Designing a minibinder against a DJ-1/PfpI domain-containing protein

The surface this binder covers on its target, a DJ-1/PfpI domain-containing protein, is a patchwork of helices and loops. Hydrophobic side chains lie among charged and polar ones, along with exposed stretches of backbone. The binder, 92 residues long, meets this patch with its second helix, a loop and parts of its strands. Every structure and outcome here is computed, and none has been measured in an experiment.

Target sequence: MTKRVLMVVTNHTTITDDHKTGLWLEEFAVPYLVFKEKGYDVKVASIQGGEVPLDPRSIEEKDPAWAEAEKELKNTARLSKDDATGFDAIFLPGGHGTMFDFPDNETLQYVLQQFAEDGRIIGAVCHGPSGLVNVTYKDGTPLVKGKTVTSFTDEEEREVQLDQYMPFLLESTLRLRGANFVHGEKWTDFSVRDGNLITGQNPQSSRSTAEKVVEALEEKGK

Starting binder: DEERREEALEVLEEALELAEENLEIAEEEGDEKLIKELKRAIRYIKLMLETFSDPDFDIGEVSPPIPFKAPDGTRWRVYFDEDGNIRLERVN

The two are predicted to dock like this:
Amino acid sequence: MTKRVLMVVTNHTTITDDHKTGLWLEEFAVPYLVFKEKGYDVKVASIQGGEVPLDPRSIEEKDPAWAEAEKELKNTARLSKDDATGFDAIFLPGGHGTMFDFPDNETLQYVLQQFAEDGRIIGAVCHGPSGLVNVTYKDGTPLVKGKTVTSFTDEEEREVQLDQYMPFLLESTLRLRGANFVHGEKWTDFSVRDGNLITGQNPQSSRSTAEKVVEALEEKGK
Amino acid sequence: DEERREEALEVLEEALELAEENLEIAEEEGDEKLIKELKRAIRYIKLMLETFSDPDFDIGEVSPPIPFKAPDGTRWRVYFDEDGNIRLERVN
């Protein structure tokens, strides 16, 4: 059976009038290509559907190899509750936009709850774990409680000087939800797997996070 | 320590009250964007209140600022200062 991966991306464009944002292109494009190279079917959805805004900082030095992935971002399906079925894994790329439209989105919470309850693979990188902070199992237990995870760190957020403008700091919030938060050095490749949950720290971690999702999917196929 | 925990809870309760007062004004004015921002801030202030009330939680892990706006355009934050004390501060 061909593996099927759902990728969910942000539609949010603005941190402040002076700070635009969106999806971090590398964190979508590299995992997308990793999954496609394995022969997986990939569906790309966004919180609101339609064209996906890219963070201006993420396109300053694009790799030409990402062009195929960028085409998928021009007219995305809107995430729906029907997306809770028919996929073996879900992957949440980051970008500061996710801090604004992932945490409180009820459809995303529902979809992630179903993946968690079924033991299906959940991957997230950078700010993508913002989609996890309010998700619970059906019994009310936070999805991340007791799990070893990483994300964009509070240190990295302070270094880009956006900590004052975020609705919350992601590392701290994951800790408040009971996660065992781990990290590598800022701006270096770091990802971690805890069972069916795979998380990566920053844009540099995009490939290793996606490769861990592939490893988890290939184990279940055996 | 318990004294630092009690001070943190008091500051968070002050921040909650301020954010809730600002939410009431924003609702009266129909400012939908501000309403959403304030509701988000209130949710995270309440999470910190609940978590910091647990004596087993290590509040020494610094929680970053929770920013929120008032309808008159002033901006506020909850943050930990250089000495590790929690503060509620106007930022503009």

Residues numbered 100 or higher belong to the target, and the rest to the binder. Each variant is made from, and compared with, the parent sequence, meaning the best design so far.

Variant 1. What does Phe57Tyr do? Phe57, in the binder's loop, rests against the target's Leu176. Result: the change is predicted to destabilize the complex. The variant has no reliable modelled pose, so its contacts cannot be read. One possibility is that the added hydroxyl is costly to bury beside a leucine.

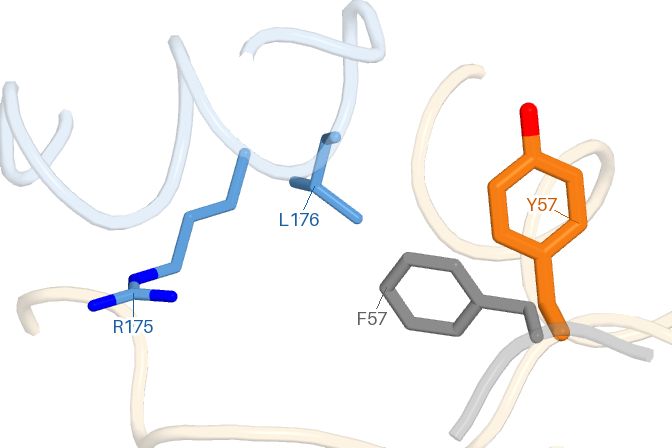
Phe57Tyr laid onto the earlier design's pose near Arg175 and Leu176, with the old side chain gray, the new one orange and target residues blue. Each close-up shows one of several predicted models, with close polar atoms joined by dashes; the discussion ignores those that don't recur across predictions.

Variant 2. How does Pro65Asn fare? This loop proline makes no lasting contact with the target. Result: predicted affinity rises sharply, and the variant becomes the parent sequence. Asn65 hydrogen bonds to the target's backbone at Asp163 and Met166 and lies against Leu169. Elsewhere, the binder's Tyr44 gains a hydrogen bond to Asn134. A short amide can both donate and accept hydrogen bonds, which probably lets it anchor the loop as proline cannot.

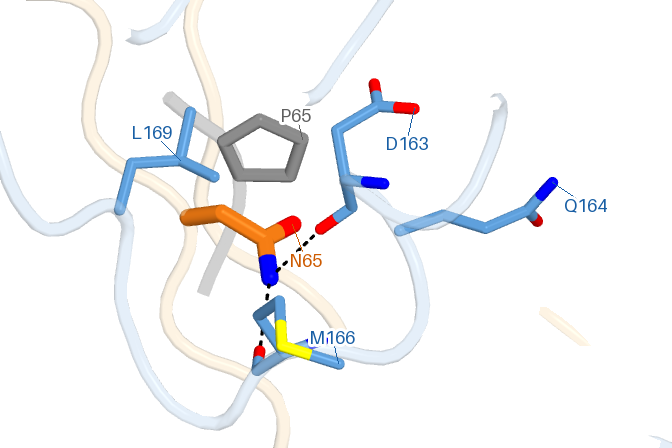
Pro65Asn beside the target's Asp163, Gln164, Met166 and Leu169.

Variant 3. What happens with Val62Leu? Val62, also in the loop, sits against the target's Ser172, Arg175 and Leu176. Result: the variant comes out far behind in the prediction. Leucine touches the same residues, and Tyr44 picks up Thr173, but the hydrogen bonds from Tyr44 to Asn134 and from Asn65 to Met166 disappear. The longer side chain may push the binder out of register.

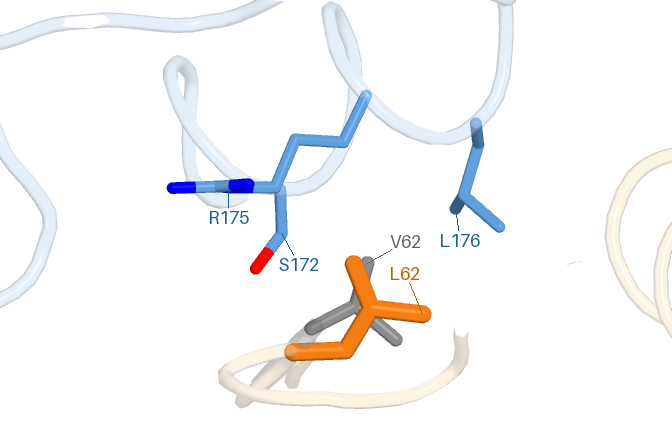
Val62Leu with the target's Ser172, Arg175 and Leu176.

Variant 4. What is the effect of Phe52Tyr? Phe52, on the binder's second helix, contacts the target's Leu176. Result: predicted affinity falls. Tyr52 only grazes Leu176, and Tyr44 loses its hydrogen bond to Asn134. Accommodating the hydroxyl may shift the helix a little.

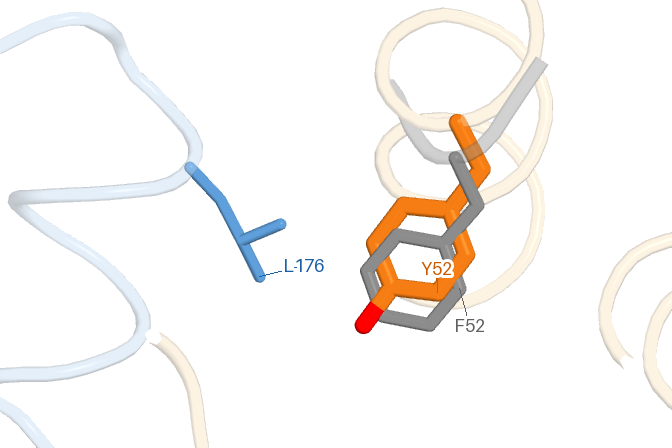
Phe52Tyr next to the target's Leu176.

Variant 5. How does Arg77Tyr compare? Arg77, on the binder's second strand, leans on the target's Gln164. Result: the variant underperforms in silico. Tyrosine still touches Gln164, so the contacts do not explain the drop. Arginine's charge or flexibility may suit this polar spot better.

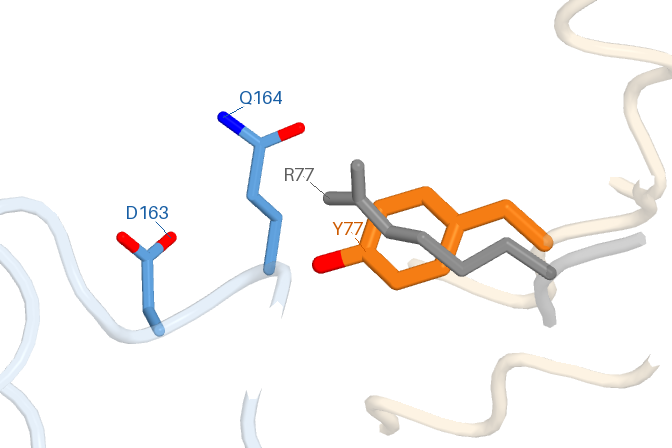
Arg77Tyr near the target's Asp163 and Gln164.

Variant 6. What does Tyr44Phe do? From the second helix, Tyr44 hydrogen bonds to the target's Asn134 and sets its ring against Phe168. Result: the change is predicted to diminish binding greatly. Phe44 touches Phe168, Thr173 and Leu176 but cannot form the hydrogen bond. Since only the hydroxyl is removed, that polar link appears to be worth more than the added packing.

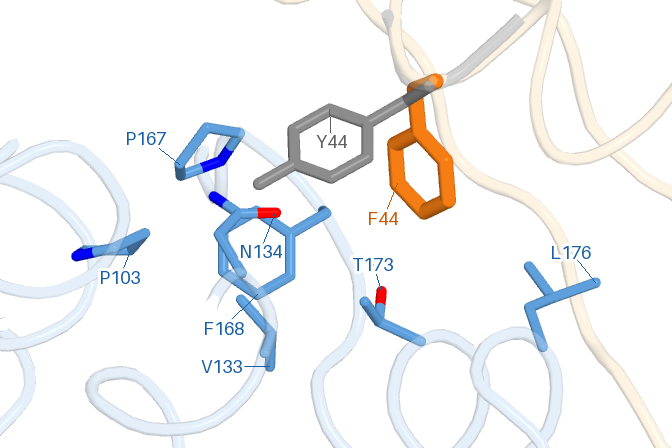
Tyr44Phe among target residues including Asn134, Phe168, Thr173 and Leu176.

Variant 7. What follows from Leu47Asn? Leu47, about a turn along the same helix, nestles against the target's Leu176 and Arg177. Result: predicted affinity drops steeply. Asn47 just brushes Arg177, and the hydrogen bonds from Tyr44 to Asn134 and from Asn65 to Met166 are lost. A polar amide is probably a poor partner for a leucine and the hydrocarbon stem of an arginine.

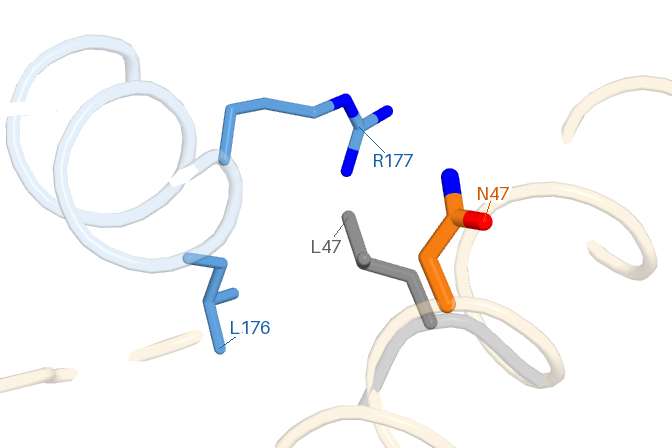
Leu47Asn facing the target's Leu176 and Arg177.

Variant 8. How does Asn65Lys perform? Asn65 hydrogen bonds to the target's backbone at Asp163 and Met166 and touches Leu169. Result: the change is predicted to destabilize the complex severely. Lys65 keeps Leu169 and forms a salt bridge with Asp163, but gives up the backbone bonds. Elsewhere, Arg40 pairs with Asp104, Arg43 touches Asn134 and Tyr44 touches Thr173. These gains seem unable to replace the precise fit of a short amide against the backbone.

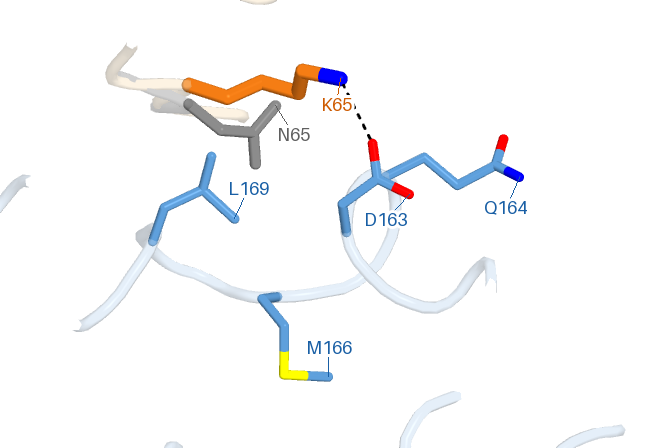
Asn65Lys with the target's Asp163, Gln164, Met166 and Leu169.

Variant 9. What about Arg77Thr? In the parent sequence, Arg77 reaches from its strand to the target's Gln164. Result: this variant comes out behind in the prediction. Threonine has no consistent contact with the target, and the binder's Phe57 slips off Leu176. Lost reach may contribute, but tyrosine kept the Gln164 contact and also fell behind, so reach is unlikely to be the whole story.

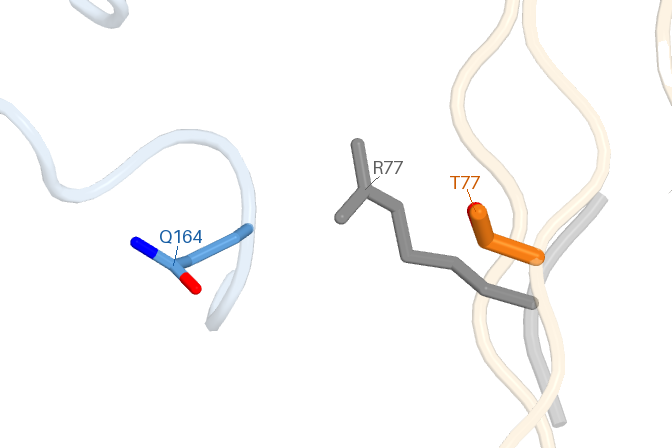
Arg77Thr near the target's Gln164.

Variant 10. What does Tyr79Ala do? Tyr79 lies on the second strand and has no regular contact with the target. Result: the variant outperforms in silico and becomes the parent sequence. Ala79 does not engage the target either, although Tyr44 now touches Thr173. Any benefit is presumably indirect, perhaps because removing a bulky ring lets the binder settle differently.

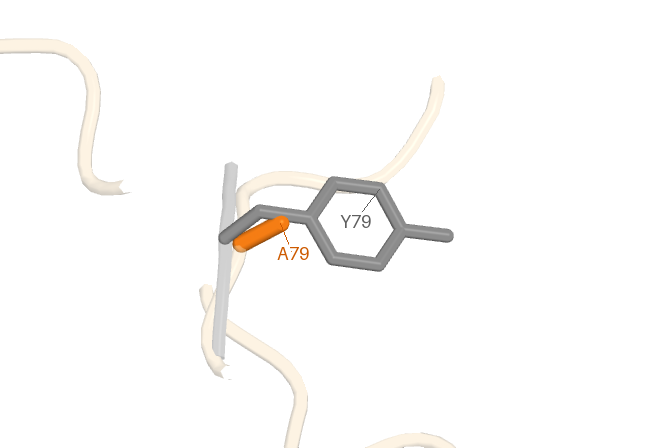
Tyr79Ala, with no target residue close enough to be drawn.

Variant 11. How do Phe57Leu and Arg77Met work together? In the current parent sequence, Phe57 lies against the target's Arg175 and Leu176, while Arg77 only skims Gln164. Result: the pair is predicted to diminish binding substantially. Leu57 loses hold of the target, and Met77 skims Gln164 much as arginine does. Phe52 also leaves Leu176, and Asn65 loses its bond to Met166. The missing ring is a plausible cause, but the changes cannot be separated.

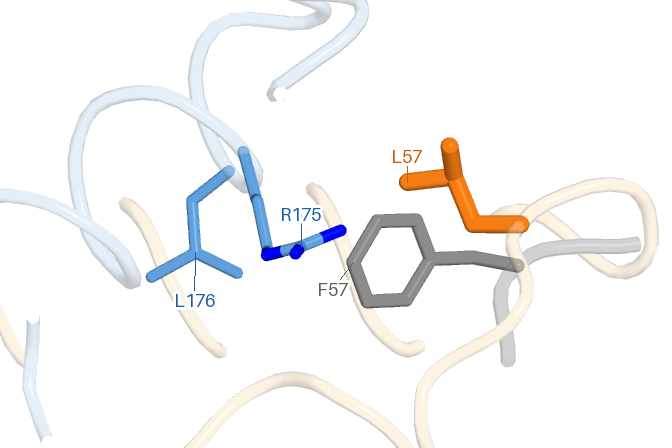
Phe57Leu beside the target's Arg175 and Leu176.

Variant 12. What is the effect of Arg40Lys? Arg40, on the second helix, rests on the target's Pro167. Result: predicted affinity falls a long way. Lys40 makes only glancing contact with Phe100, Asp104 and Pro167. Tyr44 loses Asn134 and Thr173, and Phe52 loses Leu176. The charge is unchanged, which suggests that arginine's length and flat guanidinium group help seat the helix.

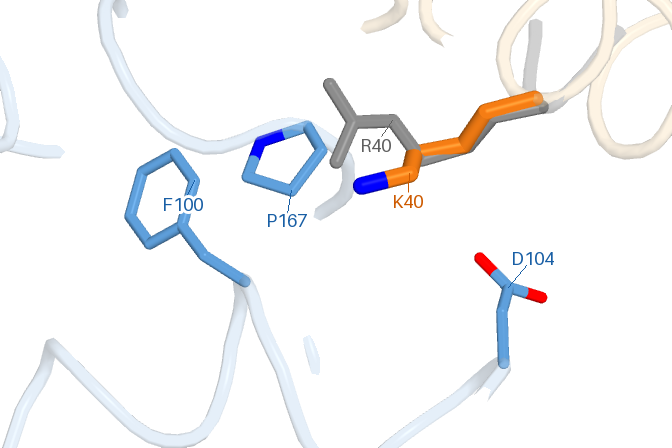
Arg40Lys with the target's Phe100, Asp104 and Pro167.

Variant 13. What happens with Thr51Val and Phe57Met? Thr51, on the second helix, touches the target's Leu176 and hydrogen bonds to its backbone, and Phe57 contacts Arg175 and Leu176. Result: the variant underperforms badly in silico. Val51 keeps the packing without the hydrogen bond, and Met57 makes no lasting contact. Glu61 gains a contact with Arg175, but Met48 and Phe52 leave Leu176, and Val62 leaves Ser172. The cluster around Leu176 seems to loosen, and either change could be responsible.

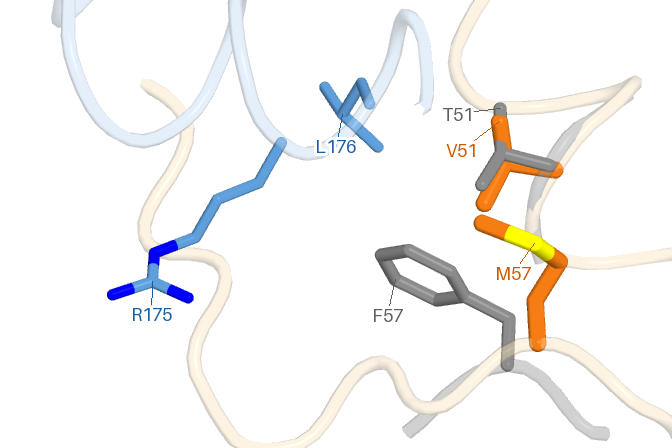
Thr51Val and Phe57Met near the target's Arg175 and Leu176.

Variant 14. How do Arg43Glu and Ser63Ala fare? Arg43, on the second helix, forms a salt bridge with the target's Asp104 and touches Asn134. Ser63, in the loop, hydrogen bonds to Arg158 and, through its backbone, to Ser172. Result: together they are predicted to destabilize the complex strongly. Glu43 disengages, and Arg40 trades Pro167 for a salt bridge with Asp104. Ala63 keeps only the bond to Ser172. Repulsion between Glu43 and Asp104 is a likely cost, though the lost serine hydroxyl may also count.

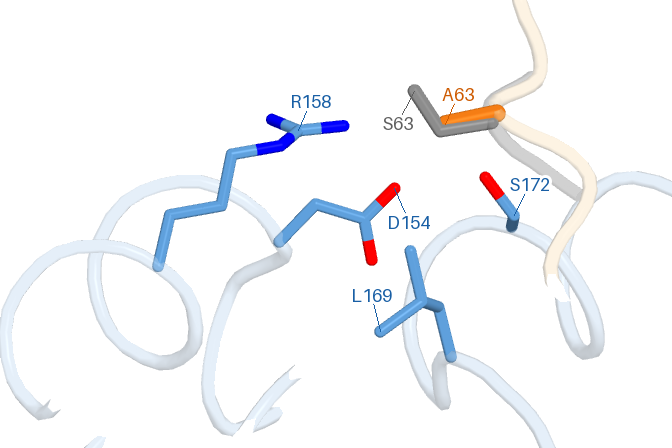
Ser63Ala with the target's Asp154, Arg158, Leu169 and Ser172.

Variant 15. What does Tyr44Glu do? Tyr44 now hydrogen bonds to the target's Asn134 and contacts both Phe168 and Thr173. Result: the variant lands well behind in the prediction. Glu44 exchanges all of this for a salt bridge with Arg177. Arg40 moves from Pro167 to Asp104, while Met48 and Phe52 come away from Leu176. Taken with the phenylalanine variant, this suggests that the site needs both a ring and a well-placed hydroxyl.

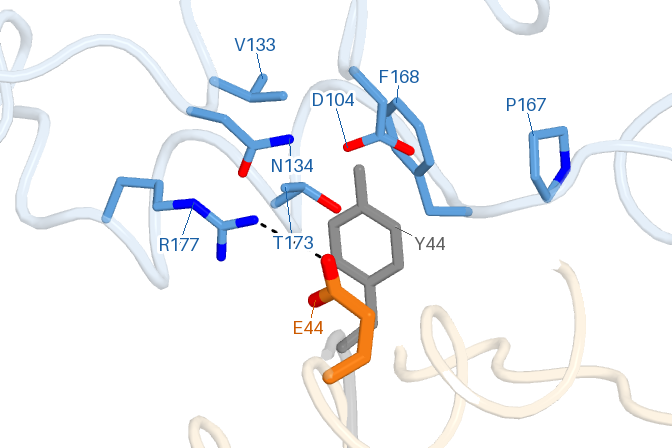
Tyr44Glu among target residues including Asn134, Phe168, Thr173 and Arg177.

Variant 16. What comes of Phe57Leu with Asn65Ser? Phe57 covers the target's Arg175 and Leu176, and Asn65 bonds to the backbone of Asp163 and Met166 while touching Leu169. Result: predicted affinity is much lower. Leu57 again fails to engage, and Ser65 retains only Leu169. Phe52 loses Leu176, and Val62 loses Ser172 and Arg175. Both smaller side chains may fall short of their partners, but their shares of the loss are unknown.

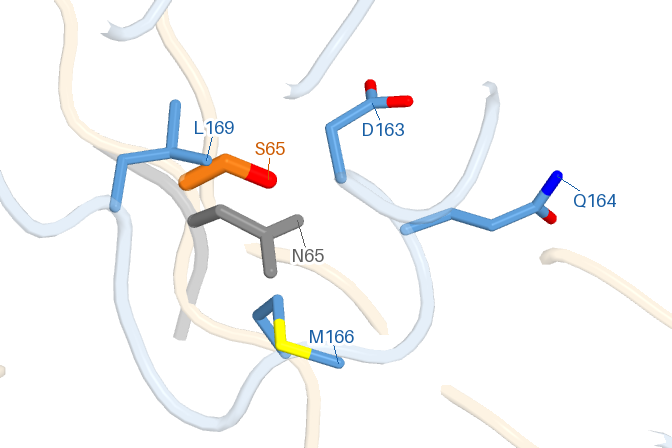
Asn65Ser beside the target's Asp163, Gln164, Met166 and Leu169.

Variant 17. How do Tyr44Ser and Leu47Asp compare? Between them, Tyr44 and Leu47 contact the target's Asn134, Phe168, Thr173, Leu176 and Arg177. Result: the combination is predicted to diminish binding severely. The prediction does not settle on a dependable pose, so no new contacts can be described. Small polar residues probably strip this helix face of much of its hydrophobic surface, in keeping with the earlier single changes at both positions.

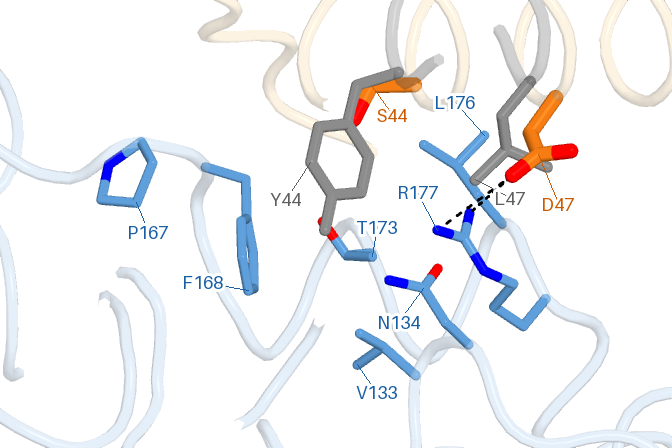
Tyr44Ser and Leu47Asp with target residues including Asn134, Phe168, Leu176 and Arg177.

Variant 18. What do Met48Tyr and Thr51Gly do? Both helix residues touch the target's Leu176, and Thr51 also hydrogen bonds to its backbone. Result: the pair is predicted to boost binding, and both changes are kept. Tyr48 lies against Leu176, which Gly51 hardly reaches. Arg77 sits more firmly on Gln164, while Phe52 and Val62 lose their Leu176 contacts. Glycine may make room for the larger ring, but neither change is tested alone. The Thr51 hydrogen bond appears dispensable, at least with tyrosine at position 48.

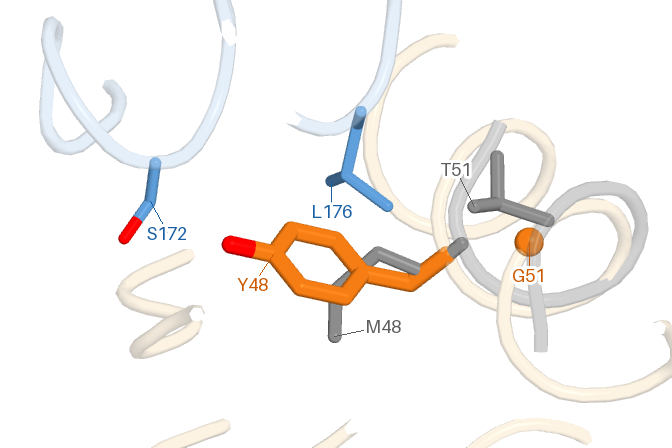
Met48Tyr and Thr51Gly near the target's Ser172 and Leu176.

The best design overall is variant 18, which carries Met48Tyr, Thr51Gly, Pro65Asn and Tyr79Ala. It comes out far ahead of the starting binder in the prediction, and its interface is modelled with confidence.

Final binder: DEERREEALEVLEEALELAEENLEIAEEEGDEKLIKELKRAIRYIKLYLEGFSDPDFDIGEVSPNIPFKAPDGTRWRVAFDEDGNIRLERVN

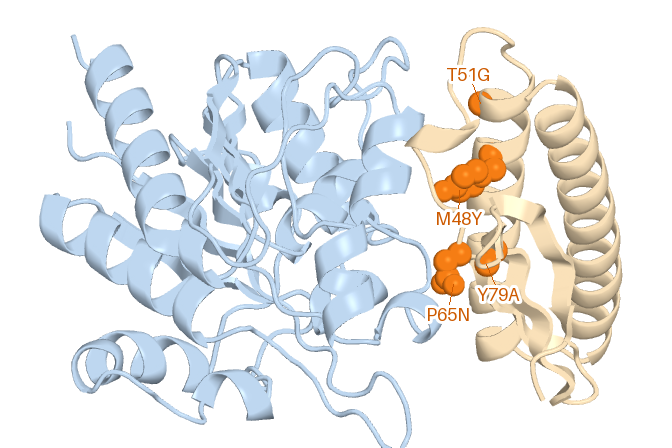
The whole final complex, with the target pale blue, the binder pale orange and the side chains that differ from the start as orange spheres.

So what does this target want from a binder? The predictions favor hydrophobic cover for the target's Leu176, supplied by the binder's Leu47, Tyr48 and Phe57, with Gly51 accompanying Tyr48. Nearby, they favor a compact valine at position 62, against Ser172 and Arg175. They also favor precisely placed polar groups: a tyrosine at 44 that bonds to Asn134 while its ring meets Phe168 and Thr173, and an asparagine at 65 that bonds to the backbone of Asp163 and Met166.

Around this core, the favored design has Arg40 against Pro167, Arg43 paired with Asp104 and Arg77 against Gln164. Glu61 pairs with Arg175 and the backbone of Ser63 bonds to Ser172, though neither contact is tested on its own. At position 79, which does not engage the target, alanine is preferred to tyrosine.

The predictions argue against polar residues at 47, added hydroxyls at 52 or 57, and trading the hydrogen bonds at 44 or 65 for salt bridges. Variants that remove the ring at 57 or put an acid at 43 also do poorly, though only in combination with other changes. Even conservative swaps deserve caution, since Arg40Lys, Tyr44Phe and Val62Leu each cause a large fall in predicted affinity.